Target, the Xre/MbcA/ParS-like toxin-binding domain-containing antitoxin from Thalassotalea (possibly one domain of it): MKNDDLATILARHPKIHSSLLEVFKKEDVALRWLKSPRIQLGNKAPIDVLADDESAVEDLLYRIKTGDFS

Starting binder, an antibody Fv with each chain numbered sequentially: VH: QVHLEESGGGLVKPGGSLRLSCVASGFTFSDYHMSWIRQAPGKGLEWLSYINGDGTTISNADSMKGRFTISRDNARSSLYLQVHSLRVEDTAVYYCARVLDLLPDGYITIVHWGQGTLVTVSS VL: QSALTQPPSASGTPGQRVTISCSGSSSNIDDDGGHWYQQLPGTAPKLLIYSDSLRASGVPDRFSGSRSGTSASLAISGLRSEDEADYYCAASDGSENTAVFGTGTKVTVL

Co-folded model of the target and the binder:
């Protein structure tokens, strides 16, 4: 998975793909977000959670869109 | 509730030094990146420094010119700014700030600010 | 990089729309987006807008942000007396873990 592009990583997750580009505008920024551990995901990166818990990643993106920083 | 409490400001002569402290509560301090921002009286905001959660990544504004050092003590939930060789233009309120963790790494967006501690540099 | 450029002041009467411009560069606003802070007199700043146009929770929708290239804009519609404050744009350089604030705009409600 090294150097995979966003379309390849999110081929089975089209809603997340569109949300990421809506929020972050640029693919390299979206990839950086996907690959970075998040405390809300138990210090796992979103990319490592997609197969098992897509809704957890969707929830984080919803929080970003709505300004929910609690 | 997230709370950030700065201290250590005061009156100091040019050439002097201070250690500013910020005690954090209401969150797991070591999970969050932190920043210092200052504001001179009647002037705008100036970003000074950034430190990541475990303290391994530090970035500083060019204006600090090696005179200011950010550090953290995660066991004490505390952020520090050591300021050396102080000049009159360093007179400002210094804010402790928690960096928003939901955005990509490297974004320095601040939701939670302390109330600031005043440093006055005067002969 | 030097501070982002903002007009030093803007004013309006209650109910009017006020806009504040912010000029940055390709290495900050264009890449990582712009964001905006409100500073009421005697208080610490408060986040209004991030990622160009997203509002922090609790910020009224009469505050809106936009960006075109290296320029950002904050609009305040339905201006109220409590909007009298200083407003700062800001941007990050994510590759360097650095940030920059704008020069600030004092909004006066007449």
């Amino acid at each position: 998975m090294k150097n995979d592009d966003l379309a390849t990583i999110l081929a089975r997750h089209p809603k997340i793909h569109s949300s990421l580009l809506e929020v972050f505008k640029k693919e390299d920024v979206a990839l950086r977000w996907l690959k970075s551990p998040r405390i809300q995901l138990g210090n796992k990166a979103p990319i490592d959670v997609l197969a098992d818990d897509e809704s957890a990643v969707e929830d984080l993106l919803y929080r970003i869109k709505t300004g929910d920083f609690s | 509730q997230v709370h950030l409490e700065e201290s250590g400001g005061g009156l100091v002569k040019p050439g002097g030094s201070l250690r500013l402290s910020c005690v954090a509560s209401g969150f797991t301090f070591s999970d969050y990146h932190m920043s210092w921002i200052r504001q001179a009286p009647g002037k705008g905001l100036e970003w000074l420094s950034y430190i990541n959660g475990d303290g391994t990544t530090i970035s500083n504004a060019d204006s600090m010119k090696g005179r200011f050092t950010i550090s953290r003590d995660n066991a004490r939930s505390s952020l520090y700014l050591q300021v050396h060789s102080l000049r009159v233009e360093d007179t400002a309120v210094y804010y402790c700030a928690r960096v928003l963790d939901l955005l990509p790494d490297g974004y320095i967006t601040i939701v939670h600010w302390g109330q600031g501690t005043l440093v006055t540099v005067s002969s | 990089q030097s501070a982002l450029t903002q007009p030093p002041s803007a004013s309006g009467t209650p109910g009017q729309r006020v806009t504040i411009s912010c000029s940055g560069s390709s290495s900050n606003i264009d890449d990582d987006g712009g964001h905006w802070y409100q500073q009421l007199p005697g208080t610490a700043p408060k986040l209004l807008i991030y990622s160009d146009s997203l509002r922090a929770s609790g910020v009224p929708d009469r505050f809106s942000g936009s960006r075109s290239g290296t320029s950002a804009s904050l609009a305040i519609s339905g201006l109220r007396s409590e909007d009298e404050a200083d407003y700062y744009c800001a941007a990050s350089d994510g590759s360097e873990n650095t940030a920059v604030f704008g020069t600030g705009t004092k909004v006066t409600v007449l």

The site combines hydrophobic target residues, including Phe24, Val29, Trp33, Ile64 and Phe69, with a loop running through Arg38, Ile39 and Gln40. The heavy-chain CDR-H3 loop makes most of the contacts, while the light chain reaches target Lys26 and the stretch from Ile64 to Gly67. All structures and binding effects here are computed, not measured. Each candidate is compared with its parent, the best design so far.

What's the likely effect of heavy-chain D31S + light-chain G94E, where the aspartate rests on target Ile39 and the glycine grazes target Arg32? Likely no real change, so the starting design remains the parent. The serine still meets Ile39, and the glutamate forms a salt bridge with Arg32. Exposed charge pairs compete with water, which may explain the lack of benefit.

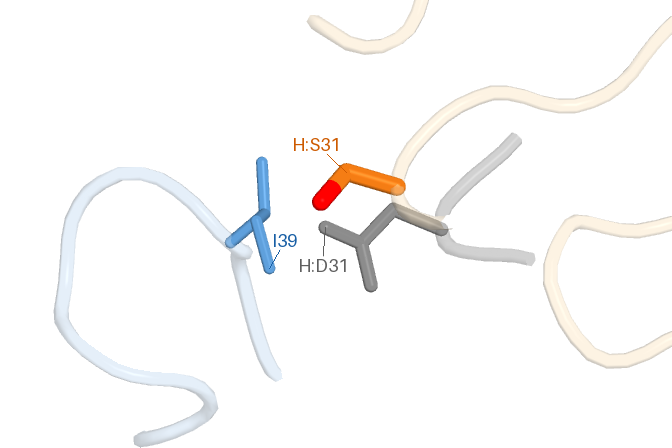
Heavy-chain D31S beside target Ile39, with the old side chain gray, the new one orange and target residues blue. Here and below, any dashes link polar atoms that lie close in one sampled model; the text goes by what most predictions agree on, which may be fewer bonds.

Heavy-chain Leu102, in CDR-H3, lies against target Gln40, Arg63, Ile64 and Phe69, and light-chain Asp31 pairs with target Lys26. Would heavy-chain L102Y + light-chain D31S be worth keeping? Yes, predicted binding improves, and this becomes the parent. The tyrosine keeps the leucine's contacts, reaches target Leu60 and hydrogen-bonds to the backbone of target Ser70. The serine gives up the salt bridge, though light-chain Asp30 gains a backbone hydrogen bond to Lys26. A better-filled pocket is plausible, but the mutations are not tested separately.

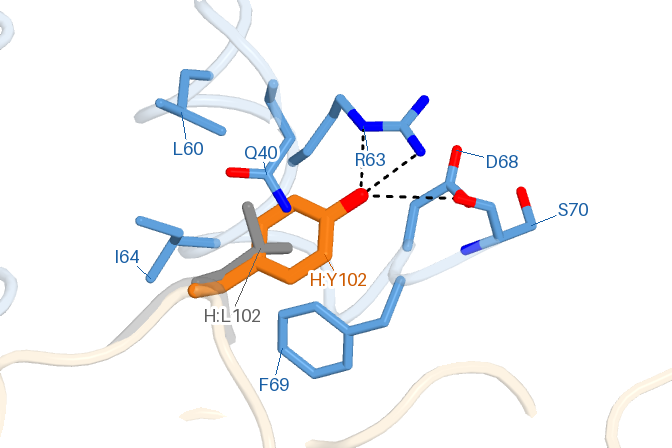
Heavy-chain L102Y among target Gln40, Leu60, Arg63, Ile64, Phe69 and Ser70.

Does heavy-chain L103I + light-chain L54N give better affinity, when the first leucine bonds through its backbone to target Arg38 and the second covers target Val23, Ile64 and Lys65? No, predicted affinity is far poorer, and the pair is dropped. The complex cannot be modelled with confidence, so the new contacts are unknown. Branching near the backbone could strain CDR-H3, or asparagine could suit the hydrophobic patch badly.

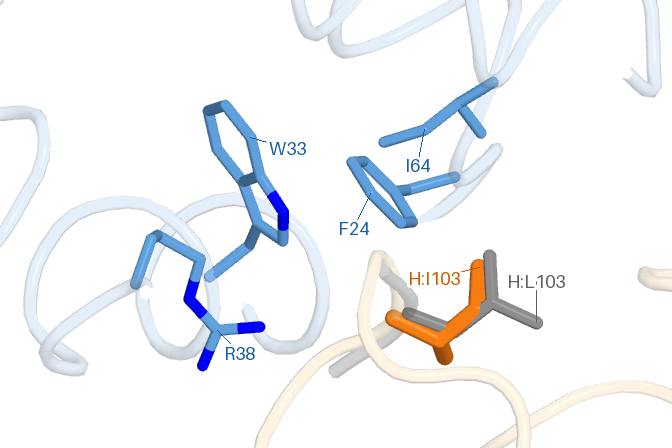
Heavy-chain L103I with target Phe24, Trp33, Arg38 and Ile64.

Heavy-chain Leu100 touches target Phe69, and heavy-chain Pro104 nestles against target Phe24, Val29 and Trp33. Is the heavy-chain L100F + P104I variant a stronger or weaker binder than the parent? Much weaker, by prediction, so it is set aside. The phenylalanine adds target Ile64, but the isoleucine leaves the proline's hydrophobic cluster for target Arg32, and heavy-chain Tyr102 loses Phe69. Proline may supply both fit and loop shape, although either mutation could be responsible.

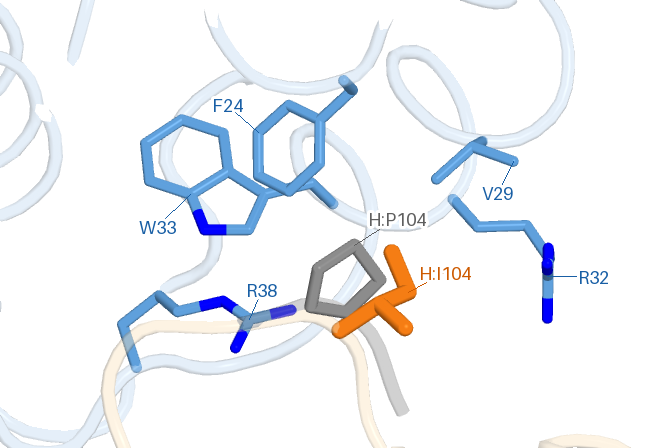
Heavy-chain P104I near target Phe24, Val29, Arg32 and Trp33.

What's the likely effect of heavy-chain D31G + L100V + Y102L, which alters the residues on target Ile39, on target Phe69 and in the pocket beside target Leu60? Likely a large loss in binding, and the parent stays. Glycine only skims Ile39, valine still meets Phe69, and leucine keeps the backbone bond to target Trp33 but packs against target Ile64 alone. Shrinking these side chains together probably leaves the interface underfilled.

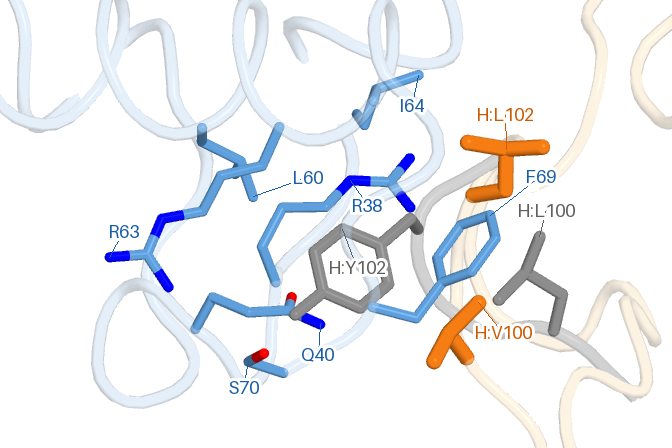
Heavy-chain Y102L + L100V with target Gln40, Leu60, Arg63, Ile64 and Phe69.

Would light-chain L54R be worth adopting, given that this CDR-L2 leucine sits on target Val23, Ile64 and Lys65? No, predicted binding declines sharply. Arginine makes a salt bridge with target Glu22 and hydrogen bonds to the Glu22 and Lys65 backbones, but abandons the packing. Across the site, heavy-chain Asp101 lets go of target Ile39 and Gln40. The new polar bonds apparently cannot replace hydrophobic cover.

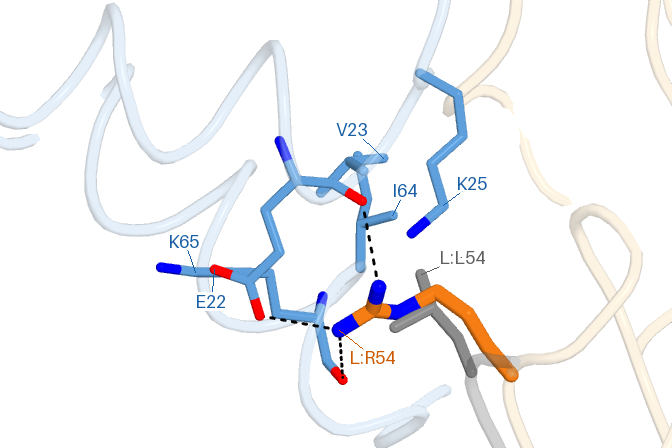
Light-chain L54R near target Glu22, Val23, Ile64 and Lys65.

Light-chain Ser31 brushes target Lys26 and Val29, light-chain Ser53 brushes target Lys25, and light-chain Leu54 covers the patch around target Val23. Does light-chain S31D + S53N + L54F give better affinity than the parent has? No, predicted affinity is about equal, and the parent stands. The aspartate makes little contact, the asparagine hydrogen-bonds to Lys25, and the phenylalanine lies on target Glu22, Val23 and Lys65. Another hydrophobic residue seems acceptable here. Restoring the aspartate at no evident cost also hints that the earlier gain comes from heavy-chain Tyr102.

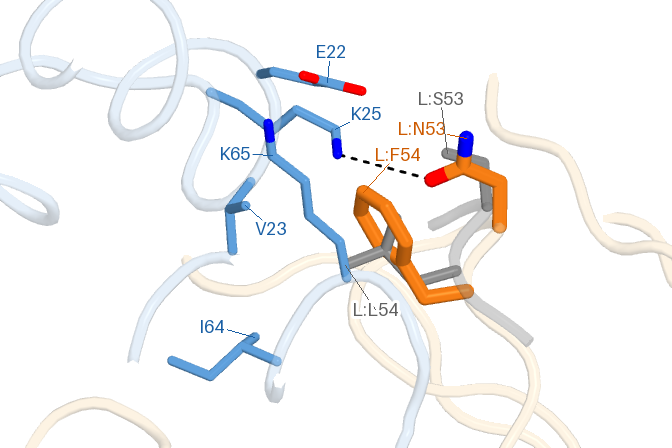
Light-chain L54F + S53N with target Glu22, Val23, Lys25 and Lys65.

Is the heavy-chain D101L + light-chain D30Y variant stronger or weaker, when the first aspartate engages target Arg38, Ile39 and Gln40 and the second pairs with target Lys26? It is predicted to be far weaker and is discarded. No reliable binding arrangement emerges. Leucine cannot make the side-chain hydrogen bond to Gln40, and tyrosine cannot make the salt bridge, so either loss could matter.

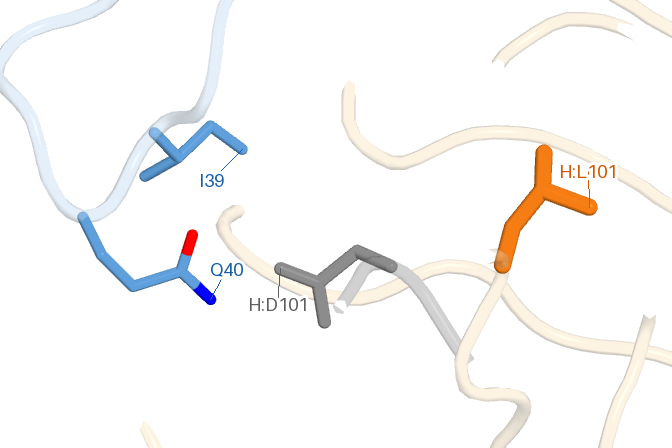
Heavy-chain D101L beside target Ile39 and Gln40.

What's the likely effect of heavy-chain L103Y, at a leucine whose backbone bonds to target Arg38? Likely a loss in binding, so leucine stays. The bond survives, but heavy-chain Asp101 slips off target Ile39 and light-chain Leu54 off target Ile64. The tyrosine gains no contact of its own, and its shape may unsettle the loop.

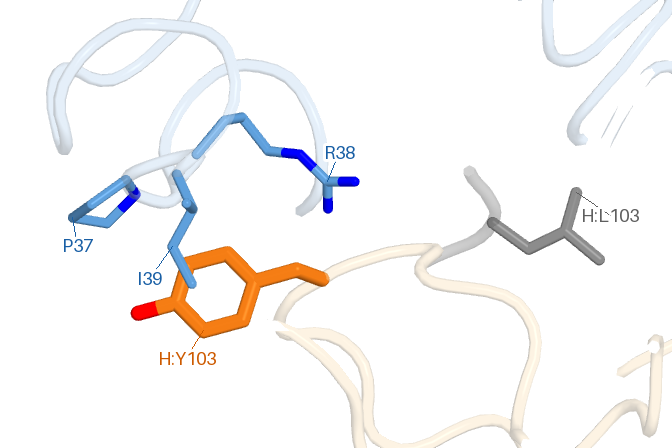
Heavy-chain L103Y near target Pro37, Arg38 and Ile39, with the old binder laid onto the new pose.

Light-chain Asp32, in CDR-L1, forms a salt bridge with target Arg32. Would light-chain D32Y be worth keeping? No, binding is expected to decline. The tyrosine hardly reaches the arginine, and light-chain Leu54 loses target Val23 and Ile64. This particular charge pair may help hold the light chain in position.

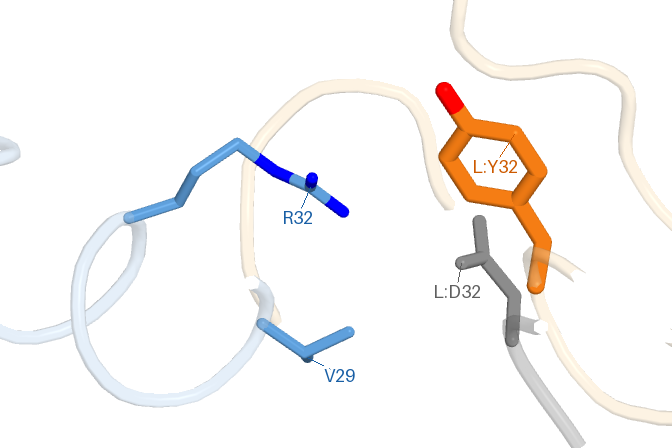
Light-chain D32Y beside target Val29 and Arg32.

Does heavy-chain D31S + Y102F improve affinity, where the aspartate touches target Ile39 and the pocket tyrosine bonds to the backbone of target Ser70? No, computed affinity is about equal, leaving the parent in place. The serine only grazes Ile39. Phenylalanine loses the Ser70 bond but retains all the tyrosine's packing, suggesting that the ring matters more than the hydroxyl.

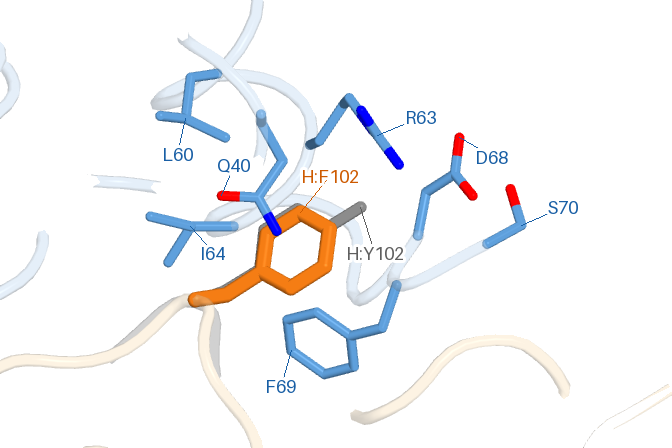
Heavy-chain Y102F among target Gln40, Leu60, Arg63, Ile64, Phe69 and Ser70.

Light-chain Ala56, in CDR-L2, makes only glancing contact with target Gly67. Is the light-chain A56P variant stronger or weaker than the parent? Stronger, in the prediction, and it becomes the new parent. The contacts do not explain this: proline touches Gly67 just as lightly, and light-chain Asp30 loses its backbone bond to target Lys26. Proline might stiffen the loop in a useful shape.

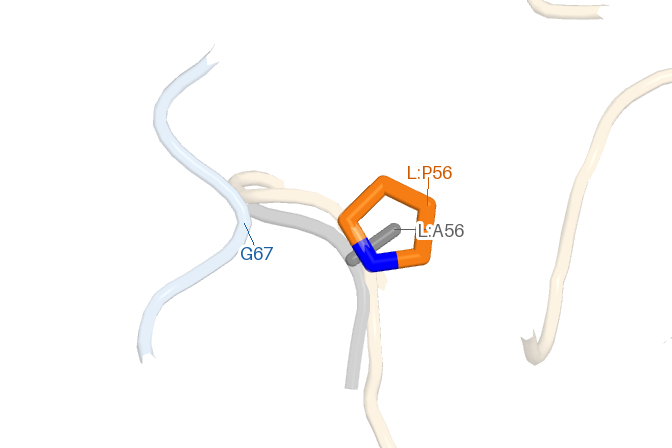
Light-chain A56P next to target Gly67.

What's the likely effect of heavy-chain Y107L, at a CDR-H3 tyrosine resting on target Val29? Likely a large loss in binding, so tyrosine is retained. Leucine finds no lasting contact, heavy-chain Asp105 loses its backbone bond to target Arg32, and heavy-chain Tyr32 leaves target Ile39. The spread of these changes suggests a disturbance beyond the one missing contact.

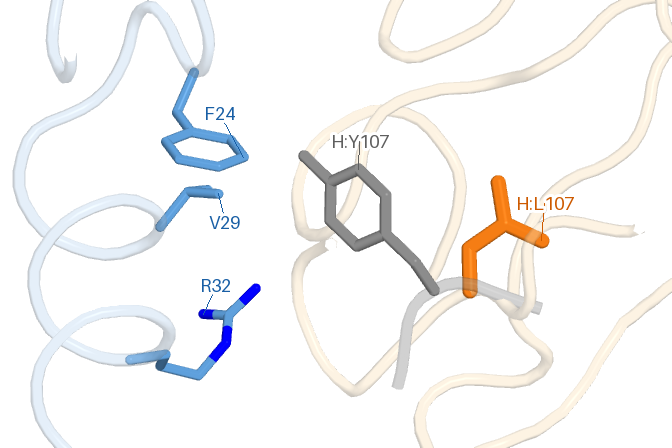
Heavy-chain Y107L near target Phe24, Val29 and Arg32.

Would heavy-chain L100I + D101I be worth adopting, with the leucine on target Phe69 and the aspartate bonded to target Arg38, Ile39 and Gln40? No, predicted binding falls steeply. The first isoleucine still meets Phe69, but the second merely brushes Arg38, and heavy-chain Tyr102 loses target Trp33 and Gln40. The missing polar anchor is the likelier cause, though it is not isolated here.

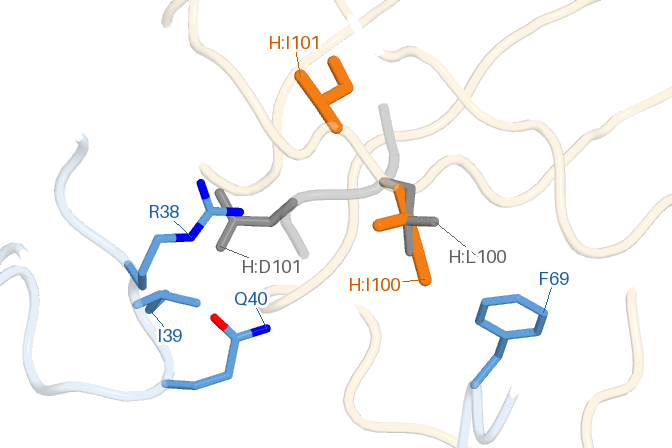
Heavy-chain D101I + L100I with target Arg38, Ile39, Gln40 and Phe69.

Heavy-chain Leu100 and Tyr102 both touch target Phe69, and the tyrosine also reaches target Leu60 and Arg63. Does heavy-chain L100Q + Y102H give better affinity? No, modelled affinity is much poorer, and neither mutation is kept. Glutamine stays on Phe69, while histidine bonds to the backbones of target Asp68 and Ser70 but loses Leu60 and Arg63. Both residues are more polar, which probably suits this hydrophobic surface less well.

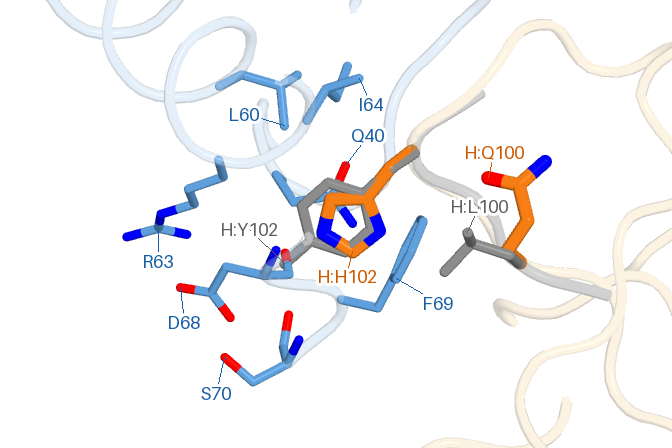
Heavy-chain Y102H + L100Q with target Leu60, Arg63, Asp68, Phe69 and Ser70.

Heavy-chain Val111 just reaches target Phe69, light-chain Ser31 skims target Lys26 and Val29, and light-chain Ser51 skims target Val23, Phe24 and Lys25. Is heavy-chain V111L + light-chain S31E + S51L stronger or weaker than the parent? It is predicted to be stronger, and all three mutations carry forward. The heavy-chain leucine packs against Phe69 and the light-chain leucine against Phe24. The glutamate sits near target Asp28, a like charge, so filling hydrophobic gaps is the more plausible source of the gain.

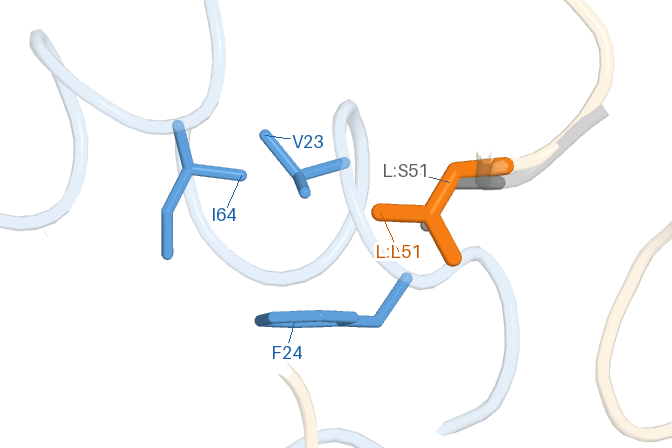
Light-chain S51L beside target Val23, Phe24 and Ile64.

What's the likely effect of heavy-chain D101E, lengthening the acid that holds target Arg38, Ile39 and Gln40? Likely a large loss in binding, so aspartate remains. Glutamate keeps only the backbone bond to Arg38, the binder shifts on the target, and heavy-chain Tyr102 loses target Trp33 and Gln40. Since the charge is unchanged, side-chain length appears critical.

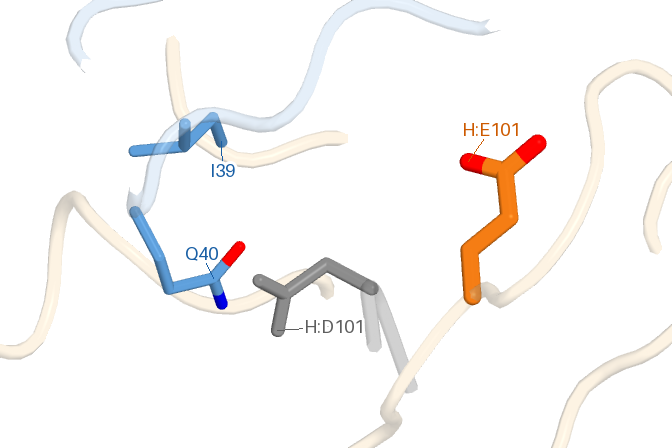
Heavy-chain D101E beside target Ile39 and Gln40.

Would heavy-chain Y107Q + light-chain P56K be worth keeping, where the tyrosine rests on target Val29 and the proline grazes target Gly67? Not especially; predicted binding barely changes, and the parent stays. Glutamine lightly touches target Val29 and Arg32, lysine lies against target Phe69, and light-chain Ser57 gains a hydrogen bond to Gly67. These gains may offset losses, but neither the tyrosine nor the proline looks indispensable in this setting.

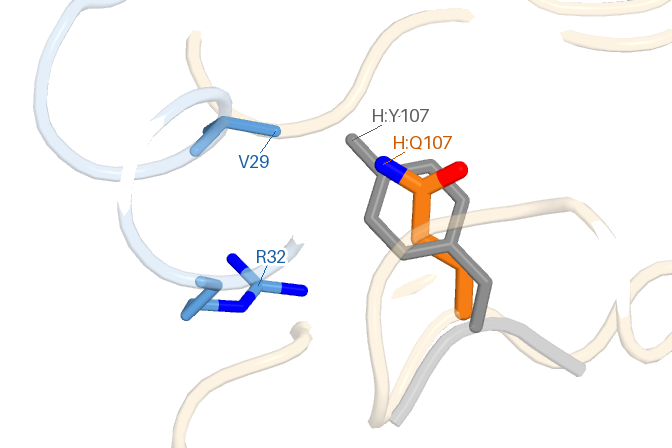
Heavy-chain Y107Q near target Val29 and Arg32.

The best design overall carries heavy-chain L102Y + V111L and light-chain D31E + S51L + A56P relative to the start. It is predicted to bind far better, with a confidently modelled interface.

Its sequence is: VH: QVHLEESGGGLVKPGGSLRLSCVASGFTFSDYHMSWIRQAPGKGLEWLSYINGDGTTISNADSMKGRFTISRDNARSSLYLQVHSLRVEDTAVYYCARVLDYLPDGYITILHWGQGTLVTVSS VL: QSALTQPPSASGTPGQRVTISCSGSSSNIDEDGGHWYQQLPGTAPKLLIYLDSLRPSGVPDRFSGSRSGTSASLAISGLRSEDEADYYCAASDGSENTAVFGTGTKVTVL

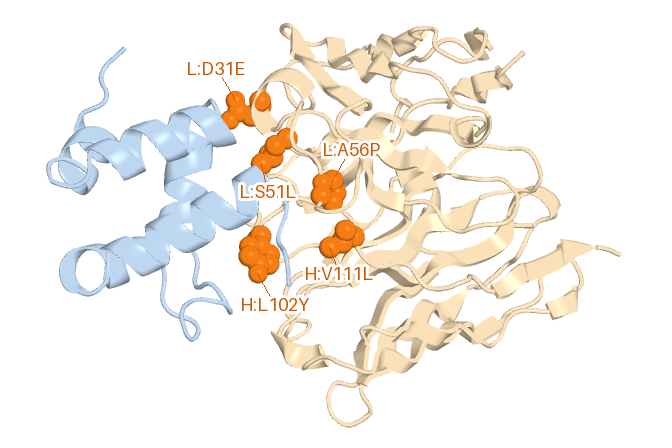
The final complex, with the target pale blue, the binder pale orange and side chains that differ from the start as orange spheres.

What does this target want from a binder? The predictions favor a precisely shaped CDR-H3. Heavy-chain position 101 needs the short aspartate against target Ile39 and Gln40, and position 102 prefers tyrosine or phenylalanine in the pocket lined by target Leu60, Arg63, Ile64 and Phe69. Heavy-chain Leu100, Leu103 and Pro104 are best kept, although only Leu103 is tested alone.

Around that core, they favor hydrophobic cover: leucine at heavy-chain 111 and light-chain 51, which are tested only together, and leucine or phenylalanine at light-chain 54. Light-chain Asp32 is worth keeping opposite target Arg32, and proline is preferred to alanine at light-chain 56. Light-chain Tyr50 and Ser57 hold the backbone around target Gly67 but are never varied.

The predictions argue against lengthening or removing the acid at heavy-chain 101, shrinking the ring at heavy-chain 102, placing leucine at heavy-chain 107, and trading hydrophobic packing for polar bonds. An added hydrogen bond is no assurance of progress, since heavy-chain Arg98 gains one to target Phe69 only in candidates predicted to bind more weakly.